The target is the dinitrogenase iron-molybdenum cofactor biosynthesis protein from Selenomonas sp., possibly a single domain of it.

Target sequence: MCMSYRIAAASSDGVQIDRHFGHAETFSIFEVEENGQGPALKARRAVSPPCQHGSHDAQAMQAVTAALADCRYVLAEAIGGGAAAALRARGITPLETEDTMPVAQAVQQVLVYERRQHLHRRQG

Starting nanobody, numbered sequentially along the chain: EVQLVESGGGLVQAGGSLGLSCSASGLIGGIYLTGWYRQAPGKQREFVARILSSGLKLYADTVKGRFTISRDNAKNTVYLQMNSLKPEDTAVYYCSSEDYSLNDYWGQGTLVTVSS

Co-folded model of the target and the binder:
């Protein structure tokens, strides 16, 4: 299979999306094949949170977004405007939860969302 | 068939706030996302915000931090709370929904004018 994409979920325990992007220390990385195979947990990826020393540590933000550059989606409880812009600049779609949300539920909804966005791109 | 009706548009001063509503009726059980789009005079329609049936939310960079999308499932209504409004937010705002059968539904739009 040559077509796949990845989803990063900000999660301290691998079960719940429970962190703001700026304070997340670990992301669960899922791989999804666009032919319907997946999601498969590939890794829990450690990062240094970009907001350790204040609101404008641009180098730390670039390091985290680069560490997730293989992902098409990033899920977190909240994603600040600066972080969202940095993710989108790398072609990564930021998605926020309404509250703490099970990772499995959120990832499944992304699968539905991505499939429909893929069909839209092919048709138009 | 799904019918969407926007409300809440109007005239507001820069820096102010305005809340939009999108009420859905008809065969709404298959809707998996609802979103807001806007079209300023002379410009292409642009994405503003989306909410998926799970509650996942997505925002355009130009509104992130100022606008909040939310919903009330009991009323089949999706909201867009717009804060810190700027003149460049002036546009006709459209509500749109997609269902699992690949159908798209659009409202008629509501005008938001932000004066300086």
């Amino acid at each position: 299979m040559c077509m796949s994409y990845r989803i990063a979920a900000a999660s301290s325990d691998g079960v719940q999306i429970d962190r703001h992007f700026g304070h997340a220390e670990t992301f669960s990385i899922f791989e999804v094949e666009e032919n319907g195979q997946g999601p498969a947990l590939k890794a829990r990826r450690a990062v240094s949170p970009p907001c350790q020393h204040g609101s404008h540590d641009a180098q730390a933000m670039q390091a985290v977004t680069a560490a997730l550059a293989d992902c098409r989606y990033v899920l977190a409880e909240a994603i600040g405007g600066g972080a969202a812009a940095a993710l989108r600049a790398r072609g990564i779609t930021p998605l926020e939860t309404e509250d703490t949300m099970p990772v499995a539920q959120a990832v499944q909804q992304v699968l539905v969302y991505e499939r429909r966005q893929h069909l839209h791109r092919r048709q138009g | 068939e799904v019918q969407l009706v926007e409300s809440g548009g109007g005239l507001v001063q820069a820096g102010g706030s305005l809340g939009l509503s999108c009420s859905a009726s008809g065969l709404i059980g298959g809707i998996y996302l609802t979103g807001w789009y806007r079209q300023a005079p002379g410009k292409q329609r642009e994405f503003v915000a989306r909410i998926l049936s799970s509650g996942l939310k997505l925002y355009a960079d130009t509104v992130k931090g100022r606008f909040t999308i939310s919903r009330d499932n009991a009323k089949n209504t999706v909201y867009l709370q717009m804060n810190s409004l700027k003149p460049e937010d002036t546009a006709v705002y459209y509500c749109s929904s997609e269902d699992y059968s690949l159908n798209d539904y659009w409202g008629q739009g509501t005008l938001v004018t932000v004066s300086s």

All structures and binding effects described here come from prediction rather than measurement.

The first variant carries L56M in the binder's CDR2 and comes out behind the starting design in the prediction. L56 rests against target residues T97, M101, A106 and Q109. Methionine keeps these neighbors and also reaches L75 and L95, while binder Y32 gains a hydrogen bond to the backbone of target Y113. The added contacts do not explain the decline, though the more flexible methionine may cost more to hold in place. The starting design remains the parent sequence, the best so far and the one on which the next mutation is made.

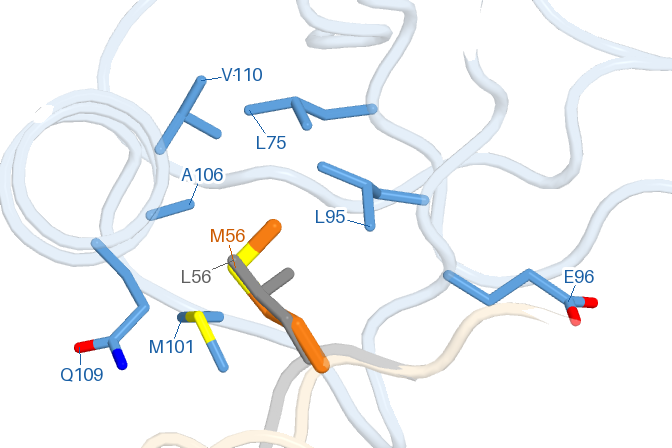
L56M near target L75, L95, M101, A106 and Q109, with the old side chain in gray, the new one in orange and target residues in blue. In every panel, a dashed line is a polar contact in that particular model; the text follows the consensus of the predictions, so the two can differ.

Y32F, in CDR1, is favored by the calculation. The tyrosine lies against V112 and R116 on a target helix and forms a hydrogen bond with R116. Phenylalanine gives up that bond but adds contact with target Y113, while binder L56 loses touch with target Q109. Nonpolar contact along the helix seems to be worth more here than the hydroxyl group. The variant becomes the parent sequence.

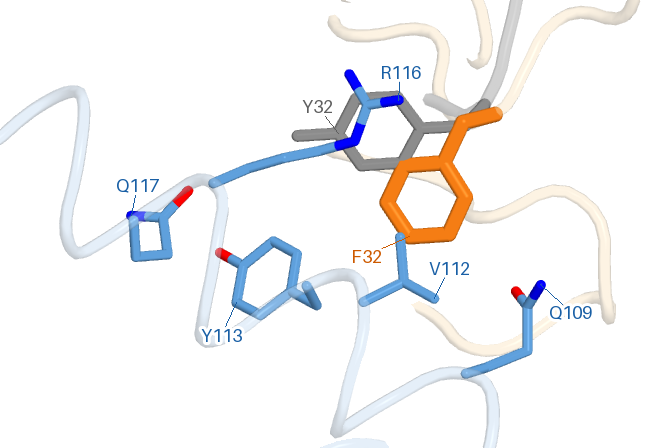
Y32F with target Q109, V112, Y113, R116 and Q117.

F32S/R50Y scores far below the parent sequence. No reliable binding geometry emerges, so the new contacts are unknown. Serine removes the ring that covers target V112, Y113 and R116, and tyrosine replaces a CDR2 arginine that both leans on target Y113 and hydrogen-bonds to it. Either change could be responsible, and neither is kept.

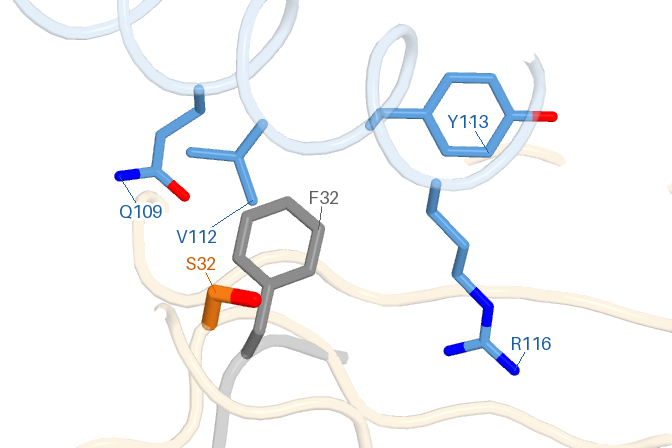
The F32S mutation beside target Q109, V112, Y113 and R116.

The CDR2 mutation S53Y is predicted to be highly deleterious. In the parent sequence, the small serine forms a hydrogen bond with target Q109. With tyrosine, the nanobody cannot be placed on the target with confidence. A hydroxyl at the far end of an aromatic ring is probably no substitute for one held close to the backbone.

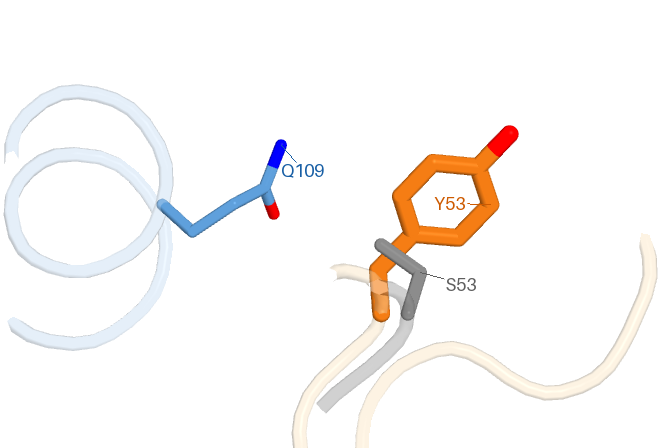
S53Y next to target Q109.

The calculation strongly disfavors F32Y/S54D, and the modelled complex is too uncertain to interpret. Position 32 merely returns to its original tyrosine, so this variant is the starting design with S54D alone, which points to the aspartate as the main cause. S54, in CDR2, touches target M101 and Q109 and hydrogen-bonds to Q109 through both backbone and side chain. A negative charge may be hard to accommodate among these uncharged neighbors.

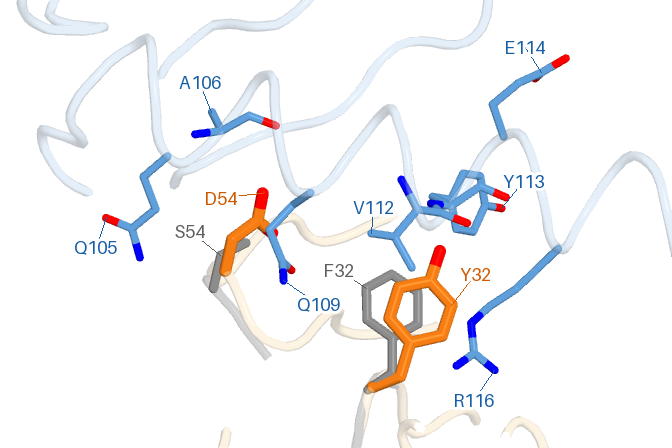
F32Y/S54D laid onto the earlier design's pose, with target Q105, A106, Q109, V112, Y113 and R116.

R50F/L52H also comes out far behind in the prediction, with no dependable placement of the binder. Both CDR2 residues normally contact target Y113, and L52 touches Q109 as well. Phenylalanine cannot supply the arginine's hydrogen bond, and histidine puts a polar ring where a nonpolar side chain meets the helix. Their separate effects cannot be told apart.

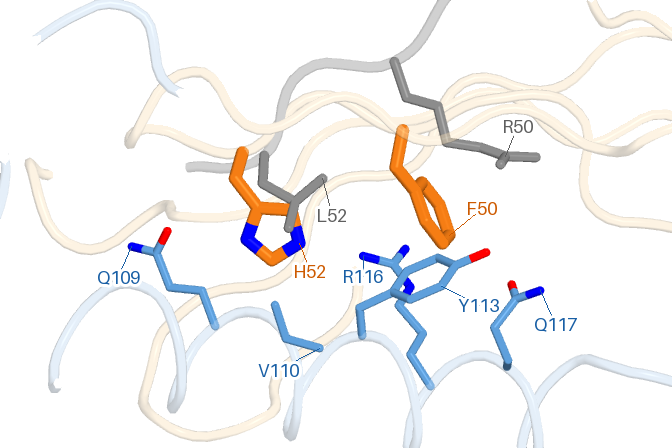
R50F/L52H with target Q109, V110, Y113, R116 and Q117.

G55N/L56I, which alters adjacent CDR2 residues, is predicted to be very harmful. G55 only brushes target E96, T97 and M101, whereas L56 nestles against T97, M101 and A106. The variant yields no trustworthy structure of the complex. Asparagine adds a side chain where there was none, and isoleucine moves the branch point next to the backbone, so either might disturb the fit of the loop.

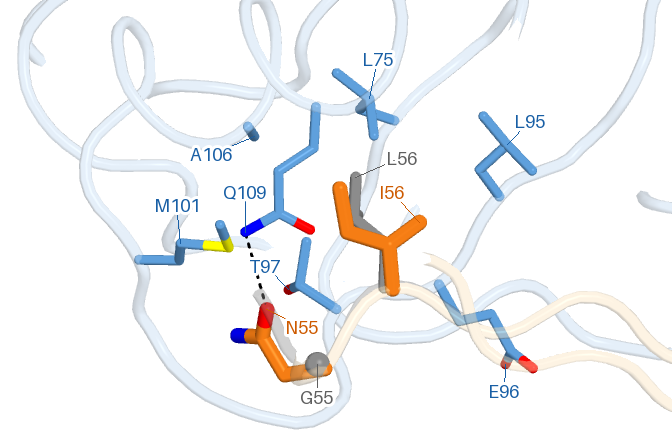
G55N/L56I among target L75, L95, E96, T97, M101, A106 and Q109.

S53T/G55R scores well below the parent sequence, a large drop. Threonine preserves the hydrogen bond to target Q109, and the arginine makes only glancing contact with target E96, T97 and D99. The nanobody shifts, however: its R50 loses the hydrogen bond to target Y113, and its L56 leaves M101 and A106. Making room for the arginine is a plausible cause, although the threonine may contribute.

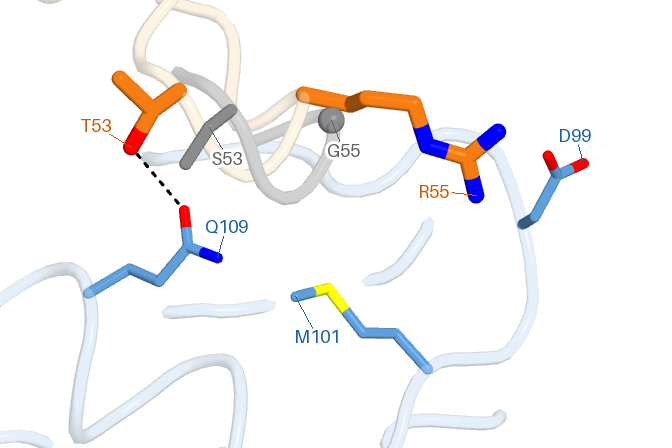
S53T/G55R near target D99, M101 and Q109.

S54L is predicted to be neutral. Leucine loses the serine's side-chain hydrogen bond to target Q109 and its contact with M101, but it still lies against Q109 and keeps the backbone hydrogen bond. The serine hydroxyl therefore appears dispensable. With no clear gain, the parent sequence retains S54.

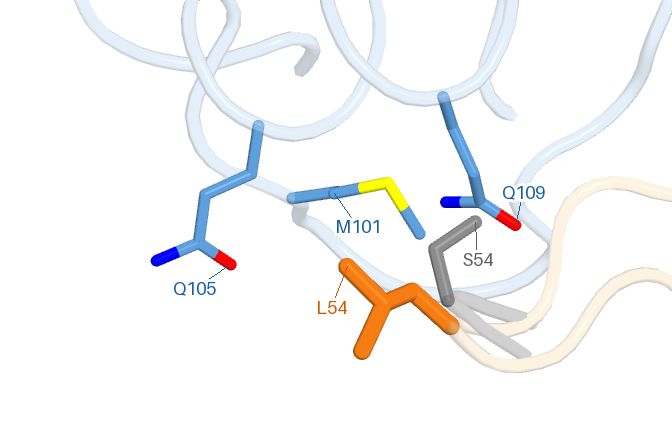
S54L beside target M101, Q105 and Q109.

L56D is heavily disfavored by the calculation, which finds no convincing way to dock the variant. The leucine occupies a largely nonpolar patch formed by target T97, M101 and A106. Aspartate would have to shed water there without a positive partner to compensate, a likely reason for the size of the penalty.

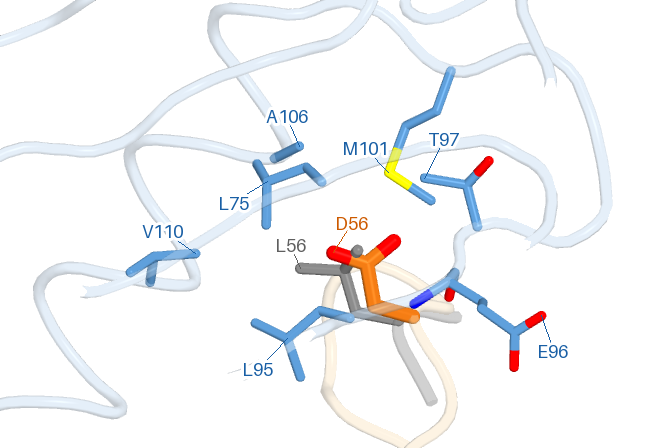
L56D laid onto the earlier design's pose, with target L75, L95, E96, T97, M101, A106 and V110.

Y59R, at the end of CDR2, comes out behind in the prediction. The tyrosine is only in marginal contact with target R88 and E96, whereas arginine forms a salt bridge with E96. Binder K64 also gains contact with target G81, and binder E98 with target R116. These additions do not account for the outcome, and they show that a new salt bridge need not improve a design.

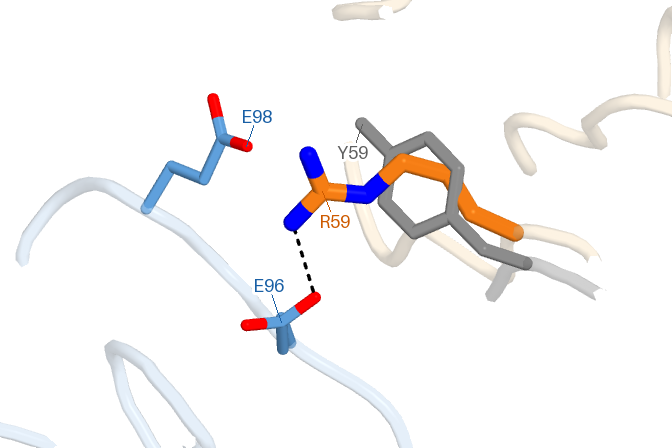
Y59R with target E96 and E98.

The CDR2 mutation K57I is predicted to be beneficial. The lysine pairs its backbone with that of E96, on a target strand, and makes a salt bridge with target E98. Isoleucine loses the salt bridge but keeps the backbone bond and lies against both glutamates. Binder F32 also gains contact with target Q109, and framework residue R71 with target E98. A side chain branched at its beta carbon suits an extended backbone, so isoleucine may steady the pairing with the strand. K57I joins Y32F in the parent sequence.

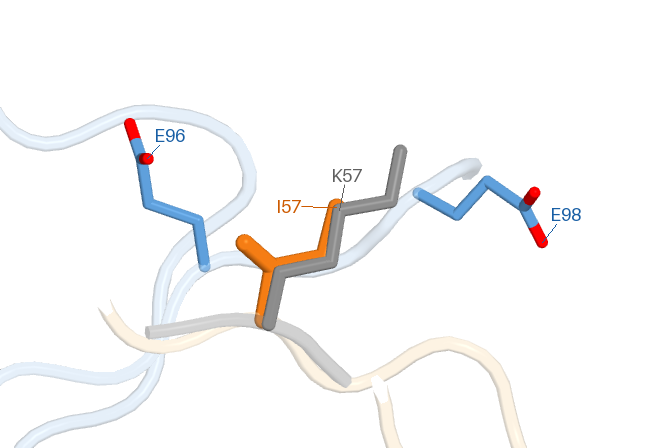
K57I alongside target E96 and E98.

D99V, in the binder's CDR3, scores far below this new parent sequence and leaves the binding mode unresolved. The aspartate engages target R116 through a backbone hydrogen bond, which valine could in principle also make, so that contact does not explain the loss. The aspartate side chain may instead help to shape CDR3.

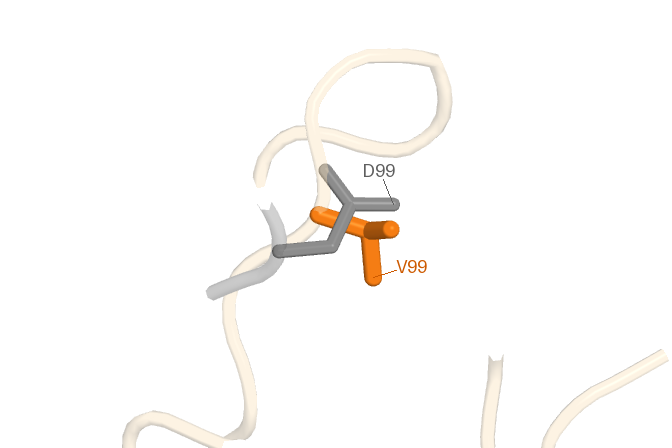
Binder mutation D99V laid onto the earlier design's pose, with no target residue close enough to be drawn.

For S54R/Y59P the predicted effect is severely deleterious, and again no credible complex results. In this parent sequence, S54 hydrogen-bonds to target Q109 and the backbone of Y59 to target R88. Arginine brings bulk and charge to the first site, while proline constrains the backbone at the second. The damage cannot be assigned to either alone.

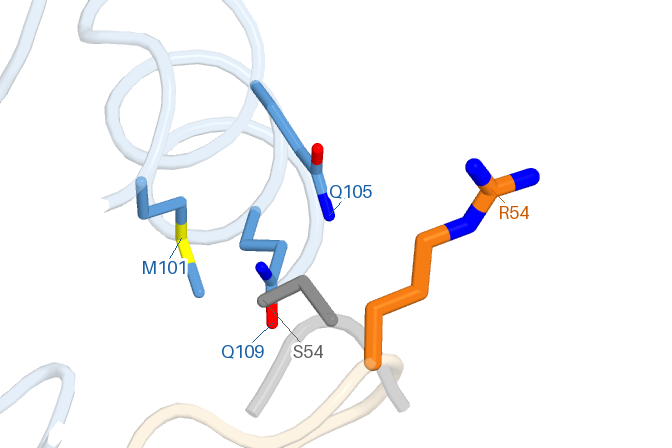
The S54R mutation near target M101, Q105 and Q109.

S54L/L58D comes out ahead in the prediction. L54 behaves as before, keeping the backbone hydrogen bond and the contact with target Q109. At CDR2 position 58, leucine lies on T93 and L95 of the target strand. Aspartate retains the L95 contact and adds a salt bridge with target R88 and a hydrogen bond to target Y113. Elsewhere, binder I51 meets target E98 and binder L56 regains Q109.

Because S54L alone is neutral in an earlier parent sequence, L58D probably supplies the gain. Unlike an aspartate at position 56, this one has charged and polar partners within reach. Both mutations are carried forward.

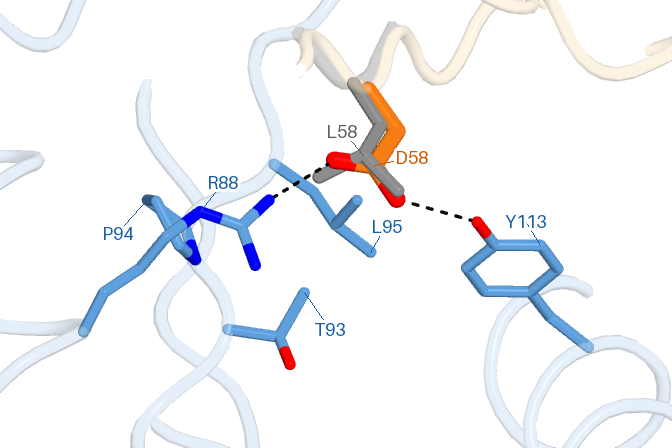
The L58D mutation with target R88, T93, P94, L95 and Y113.

S53L is predicted to be very harmful. The serine's hydrogen bond to target Q109 disappears, and leucine hardly reaches that residue. An added contact between binder E98 and target R116 evidently does not compensate. Together with S53Y, this suggests that position 53 needs a small side chain able to form a hydrogen bond.

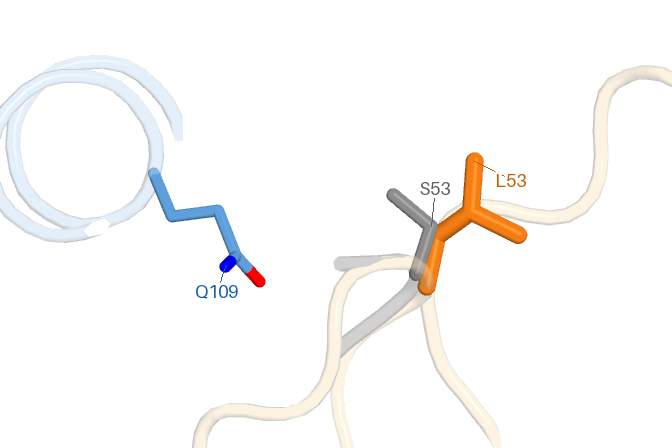
S53L next to target Q109.

S101Q, in CDR3, scores about level with the parent sequence. Serine and glutamine alike only graze target R116, so this position seems to lie at the margin of the interface. The mutation is not adopted.

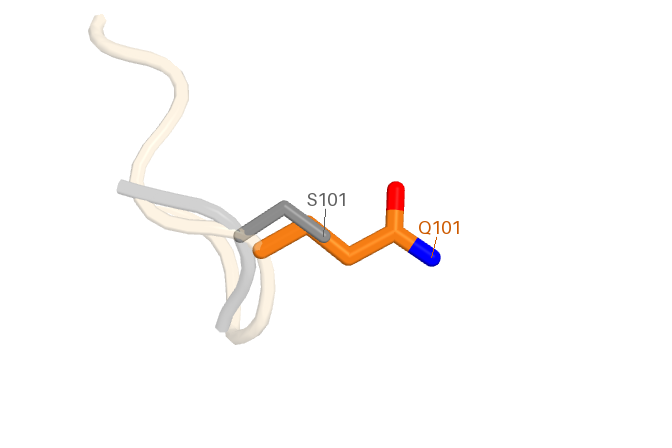
S101Q, with no target residue close enough to be drawn.

L54A is predicted to be harmless, though no improvement. Alanine maintains the backbone hydrogen bond and the contact with target Q109, and it also touches Q105. Serine, leucine and alanine thus perform similarly here, consistent with the backbone doing most of the work. L54 stays in the parent sequence.

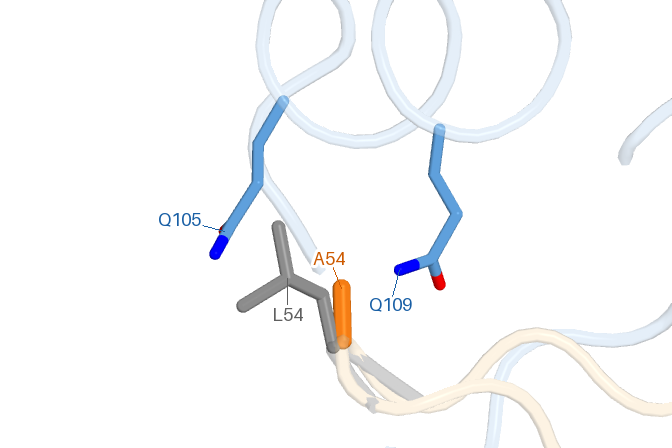
L54A beside target Q105 and Q109.

G55K is strongly disfavored by the calculation. In the parent sequence, the glycine now makes a backbone-to-backbone hydrogen bond with E98 in a target loop. Lysine exchanges this for a salt bridge to the same residue, and the nanobody binds in a different orientation. Every variant that replaces G55 fares much worse, and this one isolates the position. Glycine's small size or backbone freedom probably lets CDR2 fit closely against the target.

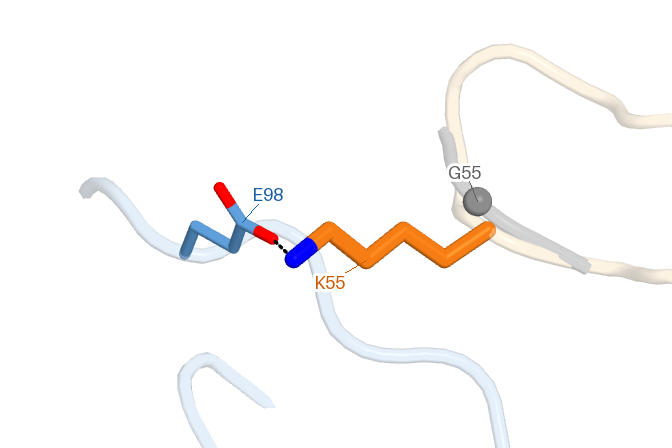
G55K near target E98, with the old binder laid onto the new pose.

The best design overall carries Y32F/S54L/K57I/L58D. It scores far above the starting nanobody, and its interface is predicted with confidence.

Final sequence: EVQLVESGGGLVQAGGSLGLSCSASGLIGGIFLTGWYRQAPGKQREFVARILSLGLIDYADTVKGRFTISRDNAKNTVYLQMNSLKPEDTAVYYCSSEDYSLNDYWGQGTLVTVSS

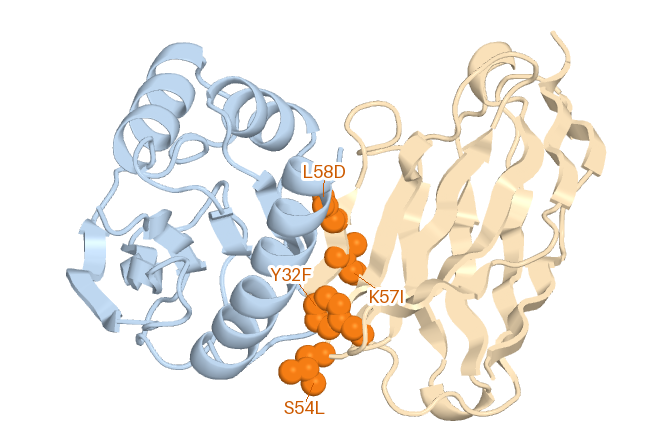
The whole final complex, with the target in pale blue, the binder in pale orange and the side chains that differ from the start as orange spheres.

The predictions favor a binder that engages both the target helix bearing Q109, V112, Y113 and R116 and the neighboring strand and loop from L95 to E98, chiefly through CDR2. Along the helix, they prefer phenylalanine at binder position 32 and a small hydrogen-bonding serine at 53. Binder R50 and L52 are best retained against target Y113, although they are changed only in double variants. In CDR3, binder E98, D99, Y100 and L102 gather around target R116, and aspartate is much preferred to valine at 99.

Toward the strand, the calculations favor glycine at binder position 55, leucine at 56 against target M101 and A106, and isoleucine at 57, where the backbone pairs with target E96. Position 58 appears best served by an aspartate that reaches target R88 and Y113. There is latitude at 54, which accepts serine, alanine or leucine, and at 101, which accepts serine or glutamine.

The changes to avoid, on these predictions, are bulky residues at 53, a side chain at 55, methionine or aspartate at 56, and probably a charge at 54. Salt bridges are no guarantee of better predicted binding: those introduced at 55 and 59 accompany worse designs, and the one at 57 can be given up with a net gain. Charge is favored where it finds a partner while leaving the backbone hydrogen bonds and the nonpolar fit intact.